# Mutations at a nanobody's interface with fluorescence recovery protein

The starting design was a 122-residue nanobody, modelled with its CDRs and part of its framework against a largely helical surface of bacterial fluorescence recovery protein.

Target: MNEVEWSDTEKEIAKEAFNKAYVREVNNLIKEVRELANSISELNHLWQLHDFLSARRHEIDGKYDYRDSVLIFVFARLVNEGLLDIKELEGLNKDKLIKIAALARMQNFT

Starting binder: QVQLVETGGGLVQPGGSLRLSCTASGFTVGDSDMYWVRQAPGKGLEWLSGIFKGSSSTSYARSVKGRFTISRDNAKNTLYLQMNSLQPDDTAVYFCVKEETSDDGEEVIFYWGQGTQVTVSS

Folding the sequences together gives this model.
């Protein structure tokens, strides 16, 4: 639903969950960079690291979109990717939780 | 029986445009929340855009906002995605999706079509 309303309590829960997922994303990226850096042995590997970072920056900038109208889809993606547990969204209205969970499972049917 | 059939995919050069169509049967497109999603090679599904039942309200993922436009034609029972300024990263299979929520609001089910391939390559 495009005109989904978020109560003040729901906004606090959403903000905390969003920030936790972002920190996890960043920590995962840092770990990946350390692993790639440890395996560098020639110049081509440096350019591969550059390309990896460029792609990841673009992906993260698109993924972490804190607009009320799209938050349900953002959380569904984060739950599907394992960056957020659905239990961390407890306190949202049941209709939001049901939709997030269903959307998160949708990626398993392609 | 709900069916969704996507058409309009193909090969296009960077900067080009393409319009996808999703012809629906078994329901009226104006009565359901409907979405476009895509799956790039080796990637998970990415939600792109939605159009909501009973209104003209739309929403877009940041990655496509300003370049893609979702619309529907209730007379033709068809959902559209106009894609402009296409880039190689837009290469994917594109799916039309229908949301169904039970009368009591306790269940959400998604129906989707077979997908249509879009390839952006010079």

Binder CDR3 lay along the target helix spanning Ile98 to Met106, and CDR2 met the target's N-terminus. In the framework, Trp47 covered target Val70 and Phe73, and Arg62 formed a salt bridge with target Asp65. Numbering is sequential along each chain, without an antibody scheme.

All structures and effects came from comparing computed models, and none was measured. Each mutant was compared with its parent, the best binder so far, and only improvements were carried forward.

## The CDR contacts around target Lys99

Serine 57 to alanine was paired with phenylalanine 110 to serine, removing a ring that lay on target Ala102, Leu103 and Met106. This left a far weaker predicted binder. It had no reliable pose, possibly because serine could not cover that hydrophobic patch.

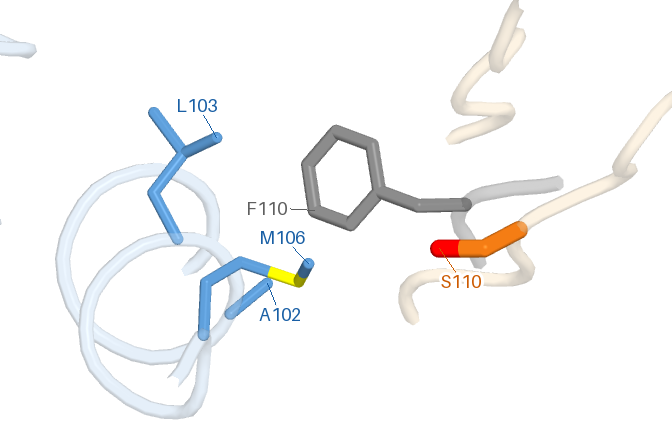
Phenylalanine 110 to serine beside target Ala102, Leu103 and Met106, with the old side chain gray, the new orange and the target blue. These views use one predicted model apiece and draw its polar contacts as dashes; the discussion ignores those that don't recur across predictions.

Aspartate 33 to tryptophan and glutamate 99 to tryptophan, alongside serine 57 to asparagine, replaced both salt-bridge partners of target Lys99. The predicted effect was much weaker binding. The pose became uncertain, perhaps because bulky neutral rings suited the lysine poorly.

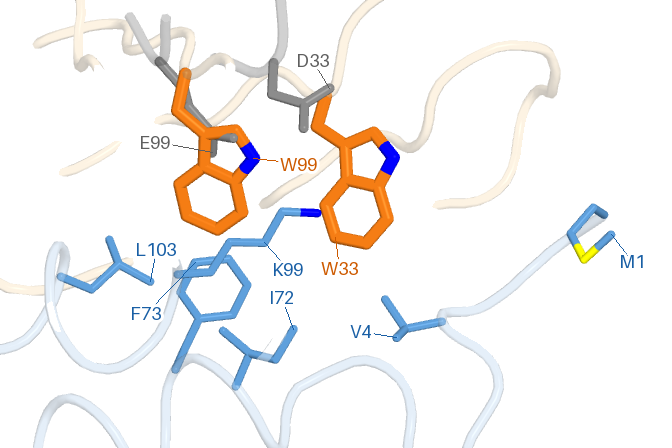
Tryptophans at binder positions 33 and 99 near target Phe73, Lys99 and Leu103.

Tyrosine 35 to lysine accompanied glutamate 99 to tyrosine. Binder Tyr35 had touched target Phe73 and hydrogen-bonded to target Lys99. Introducing both greatly lowered predicted affinity. No dependable pose emerged, and the new lysine may have repelled the target's.

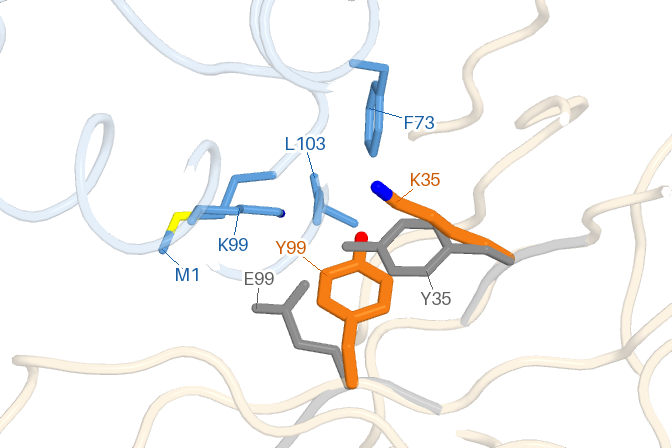
Binder mutations to Lys35 and Tyr99, overlaid on the parent's pose, near target Phe73 and Lys99.

Aspartate 33 to threonine and phenylalanine 52 to serine removed a bridge to target Lys99 and a ring against target Met1 and Asn2. With both in place, the mutant roughly matched the parent in predicted binding. Both new residues only grazed target Met1, suggesting that neither original contact was essential.

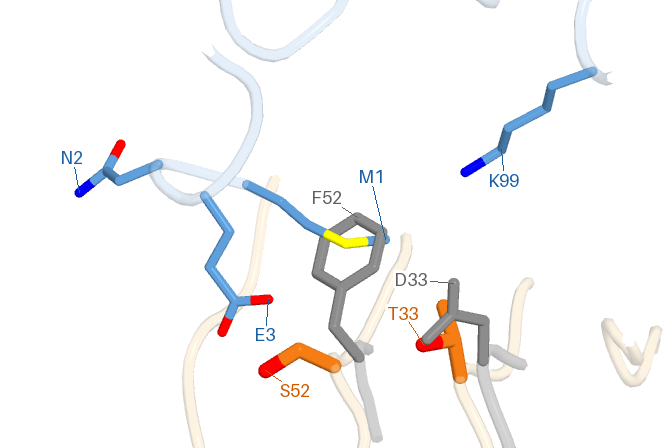
Binder mutations to Thr33 and Ser52 near target Met1, Asn2 and Lys99.

Phenylalanine 52 to threonine, serine 59 to tyrosine and phenylalanine 110 to glycine took away the rings resting on target Met1 and Leu103. Predicted affinity fell. The binder could not be placed confidently, and since position 52 had tolerated serine, losing Phe110 seemed a likelier cause.

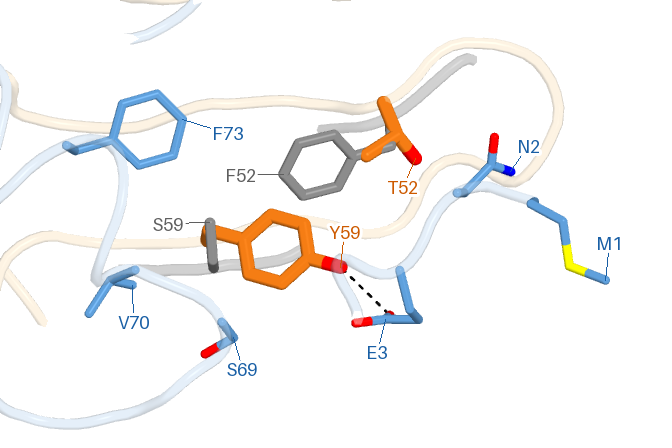
Binder mutations to Thr52 and Tyr59 near target Met1, Ser69 and Phe73.

## CDR3 and the target helix

Phenylalanine 52 to tyrosine came with glutamate 106 to tyrosine and valine 108 to isoleucine. Binder Glu106 had bridged to target Lys94, and Val108 had touched target Ile98 and Ala102. The combination strengthened the modelled interaction and became the parent. Tyr52 rested on target Met1, Tyr106 on target Lys94, and Ile108 additionally reached target Lys99. Fuller packing may explain the gain, although no mutation was isolated.

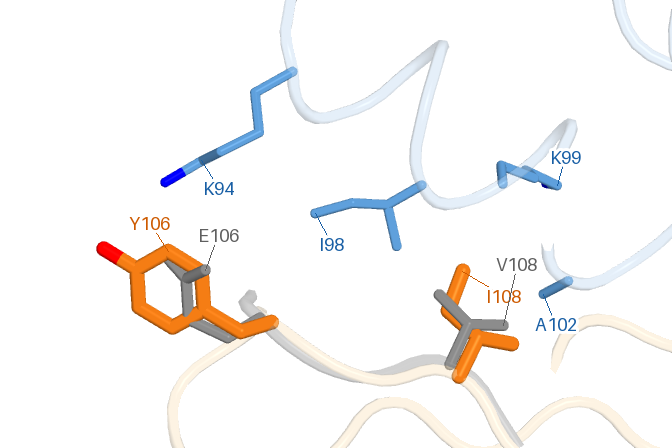
Binder mutations to Tyr106 and Ile108 beside target Lys94, Ile98, Lys99 and Ala102.

Tyrosine 52 to phenylalanine, tyrosine 106 to asparagine and isoleucine 108 to tyrosine altered those same contacts. They left a predicted binder about as good as the parent. Asn106 made little contact, but Tyr108 packed along the helix and hydrogen-bonded to target Asp95, possibly compensating.

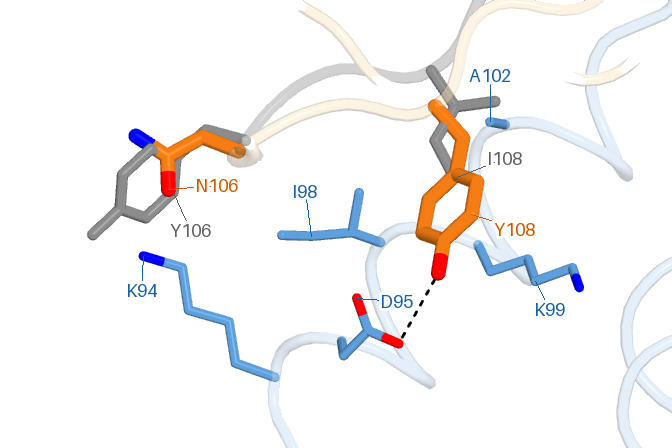
Binder mutations to Asn106 and Tyr108 beside target Lys94, Asp95 and Ile98.

Tyrosine 35 to tryptophan, tyrosine 52 to lysine and glutamate 99 to serine changed residues touching target Phe73, Met1 and Lys99. The expected effect was far weaker binding. No credible pose remained, plausibly because target Lys99 lost two polar partners.

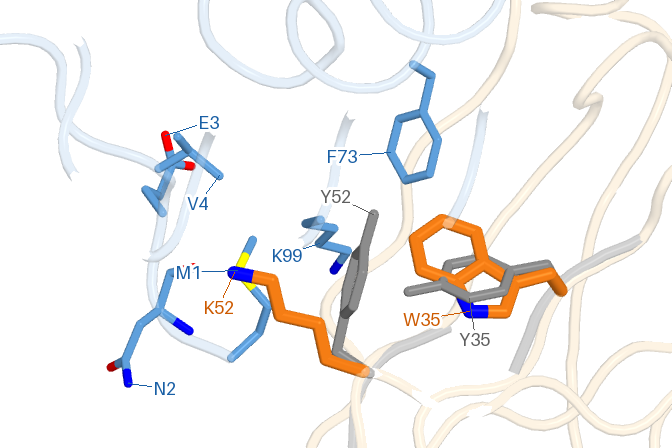
Binder mutations to Trp35 and Lys52, overlaid on the parent's pose, near target Met1, Phe73 and Lys99.

Serine 55 to glycine, serine 57 to methionine and phenylalanine 110 to tyrosine affected contacts with target Met1 and the patch around target Leu103. Introducing them sharply lowered computed affinity. The pose was unresolved. Burying a hydroxyl in that nonpolar patch may have been costly, though the CDR2 mutations could have contributed.

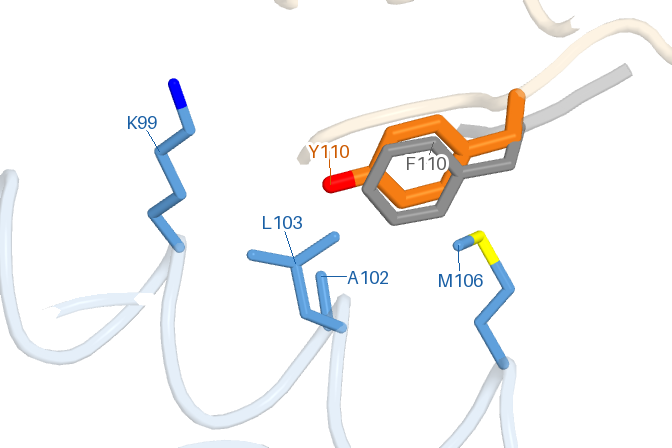
Phenylalanine 110 to tyrosine beside target Ala102, Leu103 and Met106.

Glutamate 99 to tryptophan, tyrosine 106 to valine and phenylalanine 110 to leucine replaced partners of target Lys99, Lys94 and Leu103. With these in place, the mutant was predicted to underperform the parent badly. Leu110 kept the hydrophobic contacts and Trp99 lay against target Lys99, but the pose shifted. That lysine lost its salt bridge and its hydrogen bond with binder Tyr35, which packing apparently could not replace.

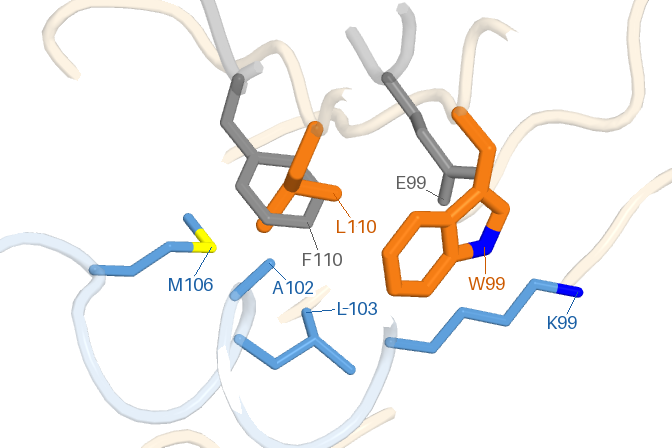
Binder mutations to Trp99 and Leu110 beside target Lys99, Leu103 and Met106.

## CDR2, target Phe73 and the N-terminus

The binder was modified through aspartate 33 to threonine and serine 59 to valine. Asp33 by then only skimmed target Lys99, as Ser59 did target Val70 and Phe73. Predicted affinity rose, and both mutations were kept. Thr33 made no lasting contact, whereas Val59 settled against target Ser69 and Phe73, suggesting a benefit from nonpolar packing. Binder Glu99 also gained packing against target Lys99.

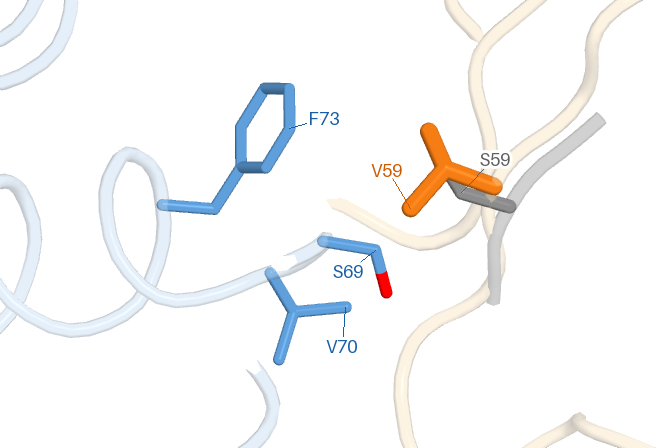
Serine 59 to valine beside target Ser69, Val70 and Phe73.

Glycine 30 to arginine, serine 56 to aspartate and serine 57 to arginine changed peripheral positions, of which only Ser57 had brushed target Met1. Together they strengthened the predicted interaction, and the mutant became the parent. Only Arg57 made steady contact, its longer side chain packing against target Met1, but indirect help from the others could not be excluded.

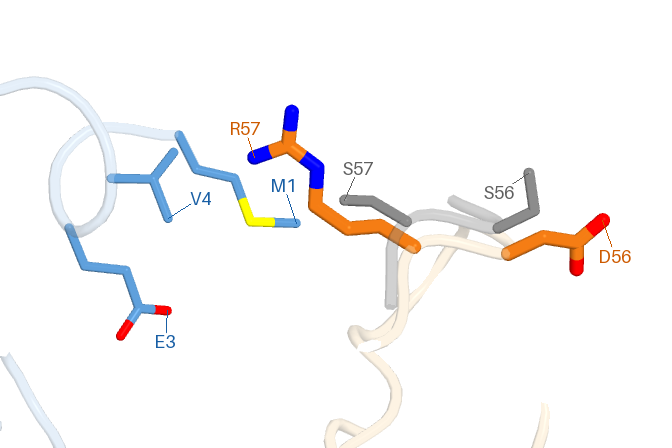
Binder mutations to Asp56 and Arg57 near target Met1, Glu3 and Val4.

## The N-terminal and helical contacts together

Tyrosine 52 to isoleucine accompanied isoleucine 108 to valine. Tyr52 had covered target Met1 and Glu3, and Ile108 target Ile98, Lys99 and Ala102, with a backbone hydrogen bond to target Arg105. The pair left a much weaker predicted binder. Ile52 scarcely reached target Glu3 and Val108 retained only target Ala102, so lost packing at both sites probably contributed.

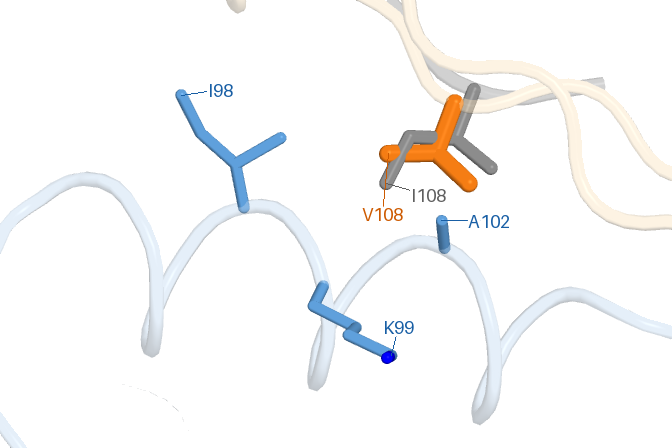
Isoleucine 108 to valine beside target Ile98, Lys99 and Ala102.

Tyrosine 52 to glutamate and tyrosine 106 to aspartate replaced rings lying on target Met1, Glu3 and Ile98. The predicted effect was weaker binding. Glu52 kept target Met1 but lost target Glu3, perhaps through charge repulsion, while the short Asp106 hardly reached target Ile98.

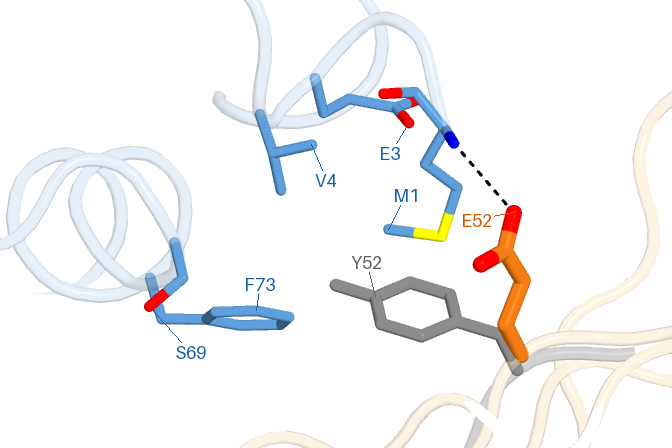
Tyrosine 52 to glutamate near target Met1, Glu3 and Val4.

Tyrosine 35 to phenylalanine and isoleucine 108 to leucine removed the hydroxyl bonded to target Lys99 and reshaped the side chain resting on target Ile98. Introducing them greatly lowered expected affinity. No trustworthy pose was found, and either the missing hydrogen bond or the altered branching could have been responsible.

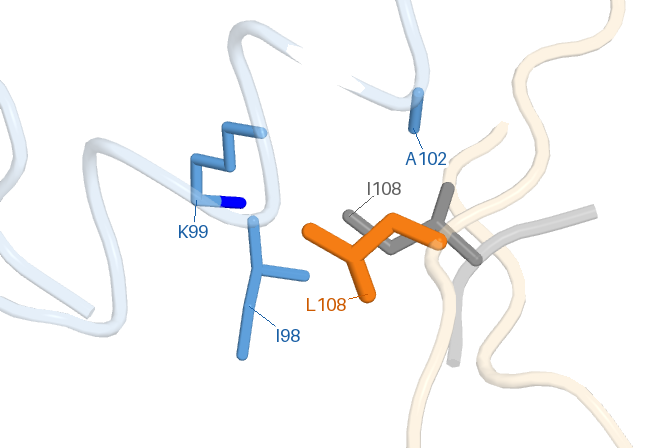
Isoleucine 108 to leucine beside target Ile98, Lys99 and Ala102.

Tyrosine 52 to serine and isoleucine 108 to valine shortened side chains facing the target's N-terminus and helix. With both in place, the mutant fell far below the parent in predicted binding. Its pose was uncertain. Ser52 and Val108 had been tolerated together earlier, so the effect seemed to depend on the surrounding sequence, in a way the contacts did not explain.

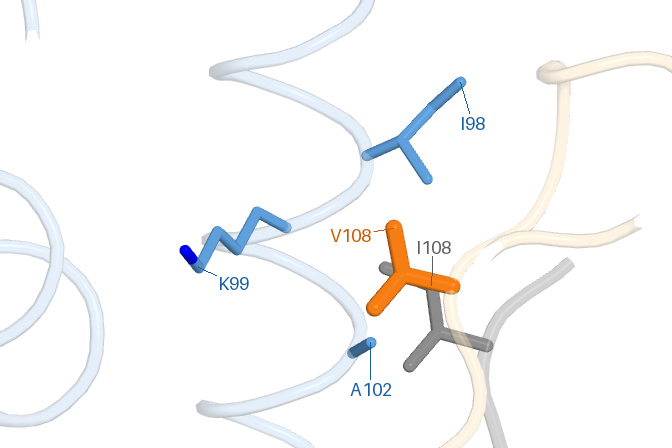
Isoleucine 108 to valine near target Ile98, Lys99 and Ala102.

Through glutamate 99 to aspartate and isoleucine 108 to threonine, two residues against target Lys99 were made smaller. Computed affinity fell steeply. Asp99 kept the salt bridge, but in a different pose where Thr108 only grazed the target, suggesting that charge alone was insufficient without reach and packing.

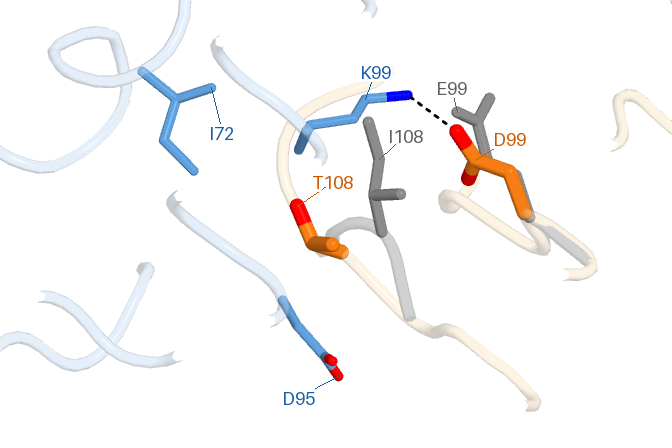
Binder mutations to Asp99 and Thr108 near target Asp95 and Lys99, with the parent overlaid on the new pose.

Valine 59 to tyrosine, glutamate 99 to glutamine and phenylalanine 110 to methionine changed partners of target Phe73, Lys99 and Leu103. They greatly weakened the modelled interaction. No convincing pose remained, which could reflect crowding, the lost charge or the missing ring.

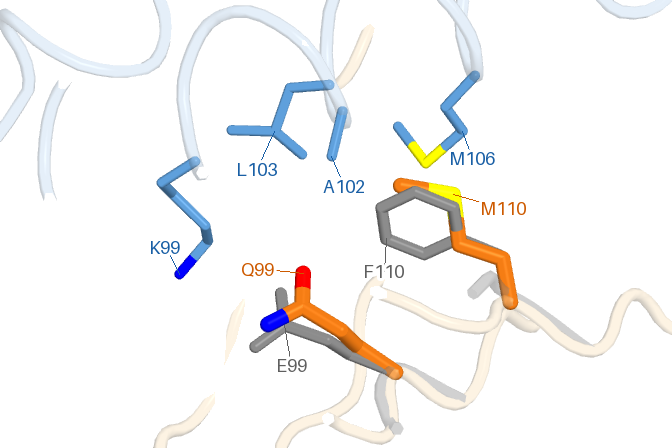
Binder mutations to Gln99 and Met110, overlaid on the parent's pose, near target Lys99, Leu103 and Met106.

## The whole interface

The best design carried Arg30, Thr33, Tyr52, Asp56, Arg57, Val59, Tyr106 and Ile108. Its interface was confidently modelled, and it was predicted to bind far better than the start.

Best binder: QVQLVETGGGLVQPGGSLRLSCTASGFTVRDSTMYWVRQAPGKGLEWLSGIYKGSDRTVYARSVKGRFTISRDNAKNTLYLQMNSLQPDDTAVYFCVKEETSDDGYEIIFYWGQGTQVTVSS

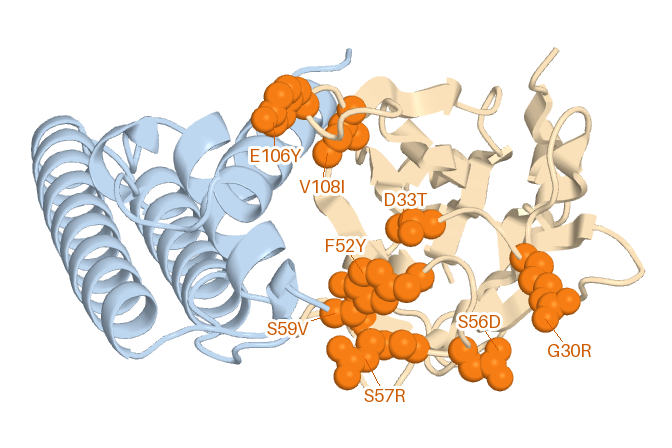
The final complex, with the target pale blue, the binder pale orange and side chains differing from the start as orange spheres.

The predictions favored binder Glu99 and Tyr35 as charged and hydrogen-bonding partners for target Lys99, and the nonpolar ring of Phe110 on target Ala102, Leu103 and Met106. Every mutant altering one of these fared worse, although always with other mutations present. Framework Leu45, Trp47 and Trp112 supplied further packing and Arg62 a salt bridge, but none was varied.

Around this core, the predictions favored substantial side chains against the target helix (Ile108 with Tyr106, or Tyr108 with Asn106), a compact nonpolar Val59 against target Phe73, and Tyr52 with the long Arg57 over the target's N-terminus. Binder position 33 needed no acid. Combinations that shrank position 108 or made it leucine, placed acids at 52 and 106, or put tyrosine at 59 were disfavored.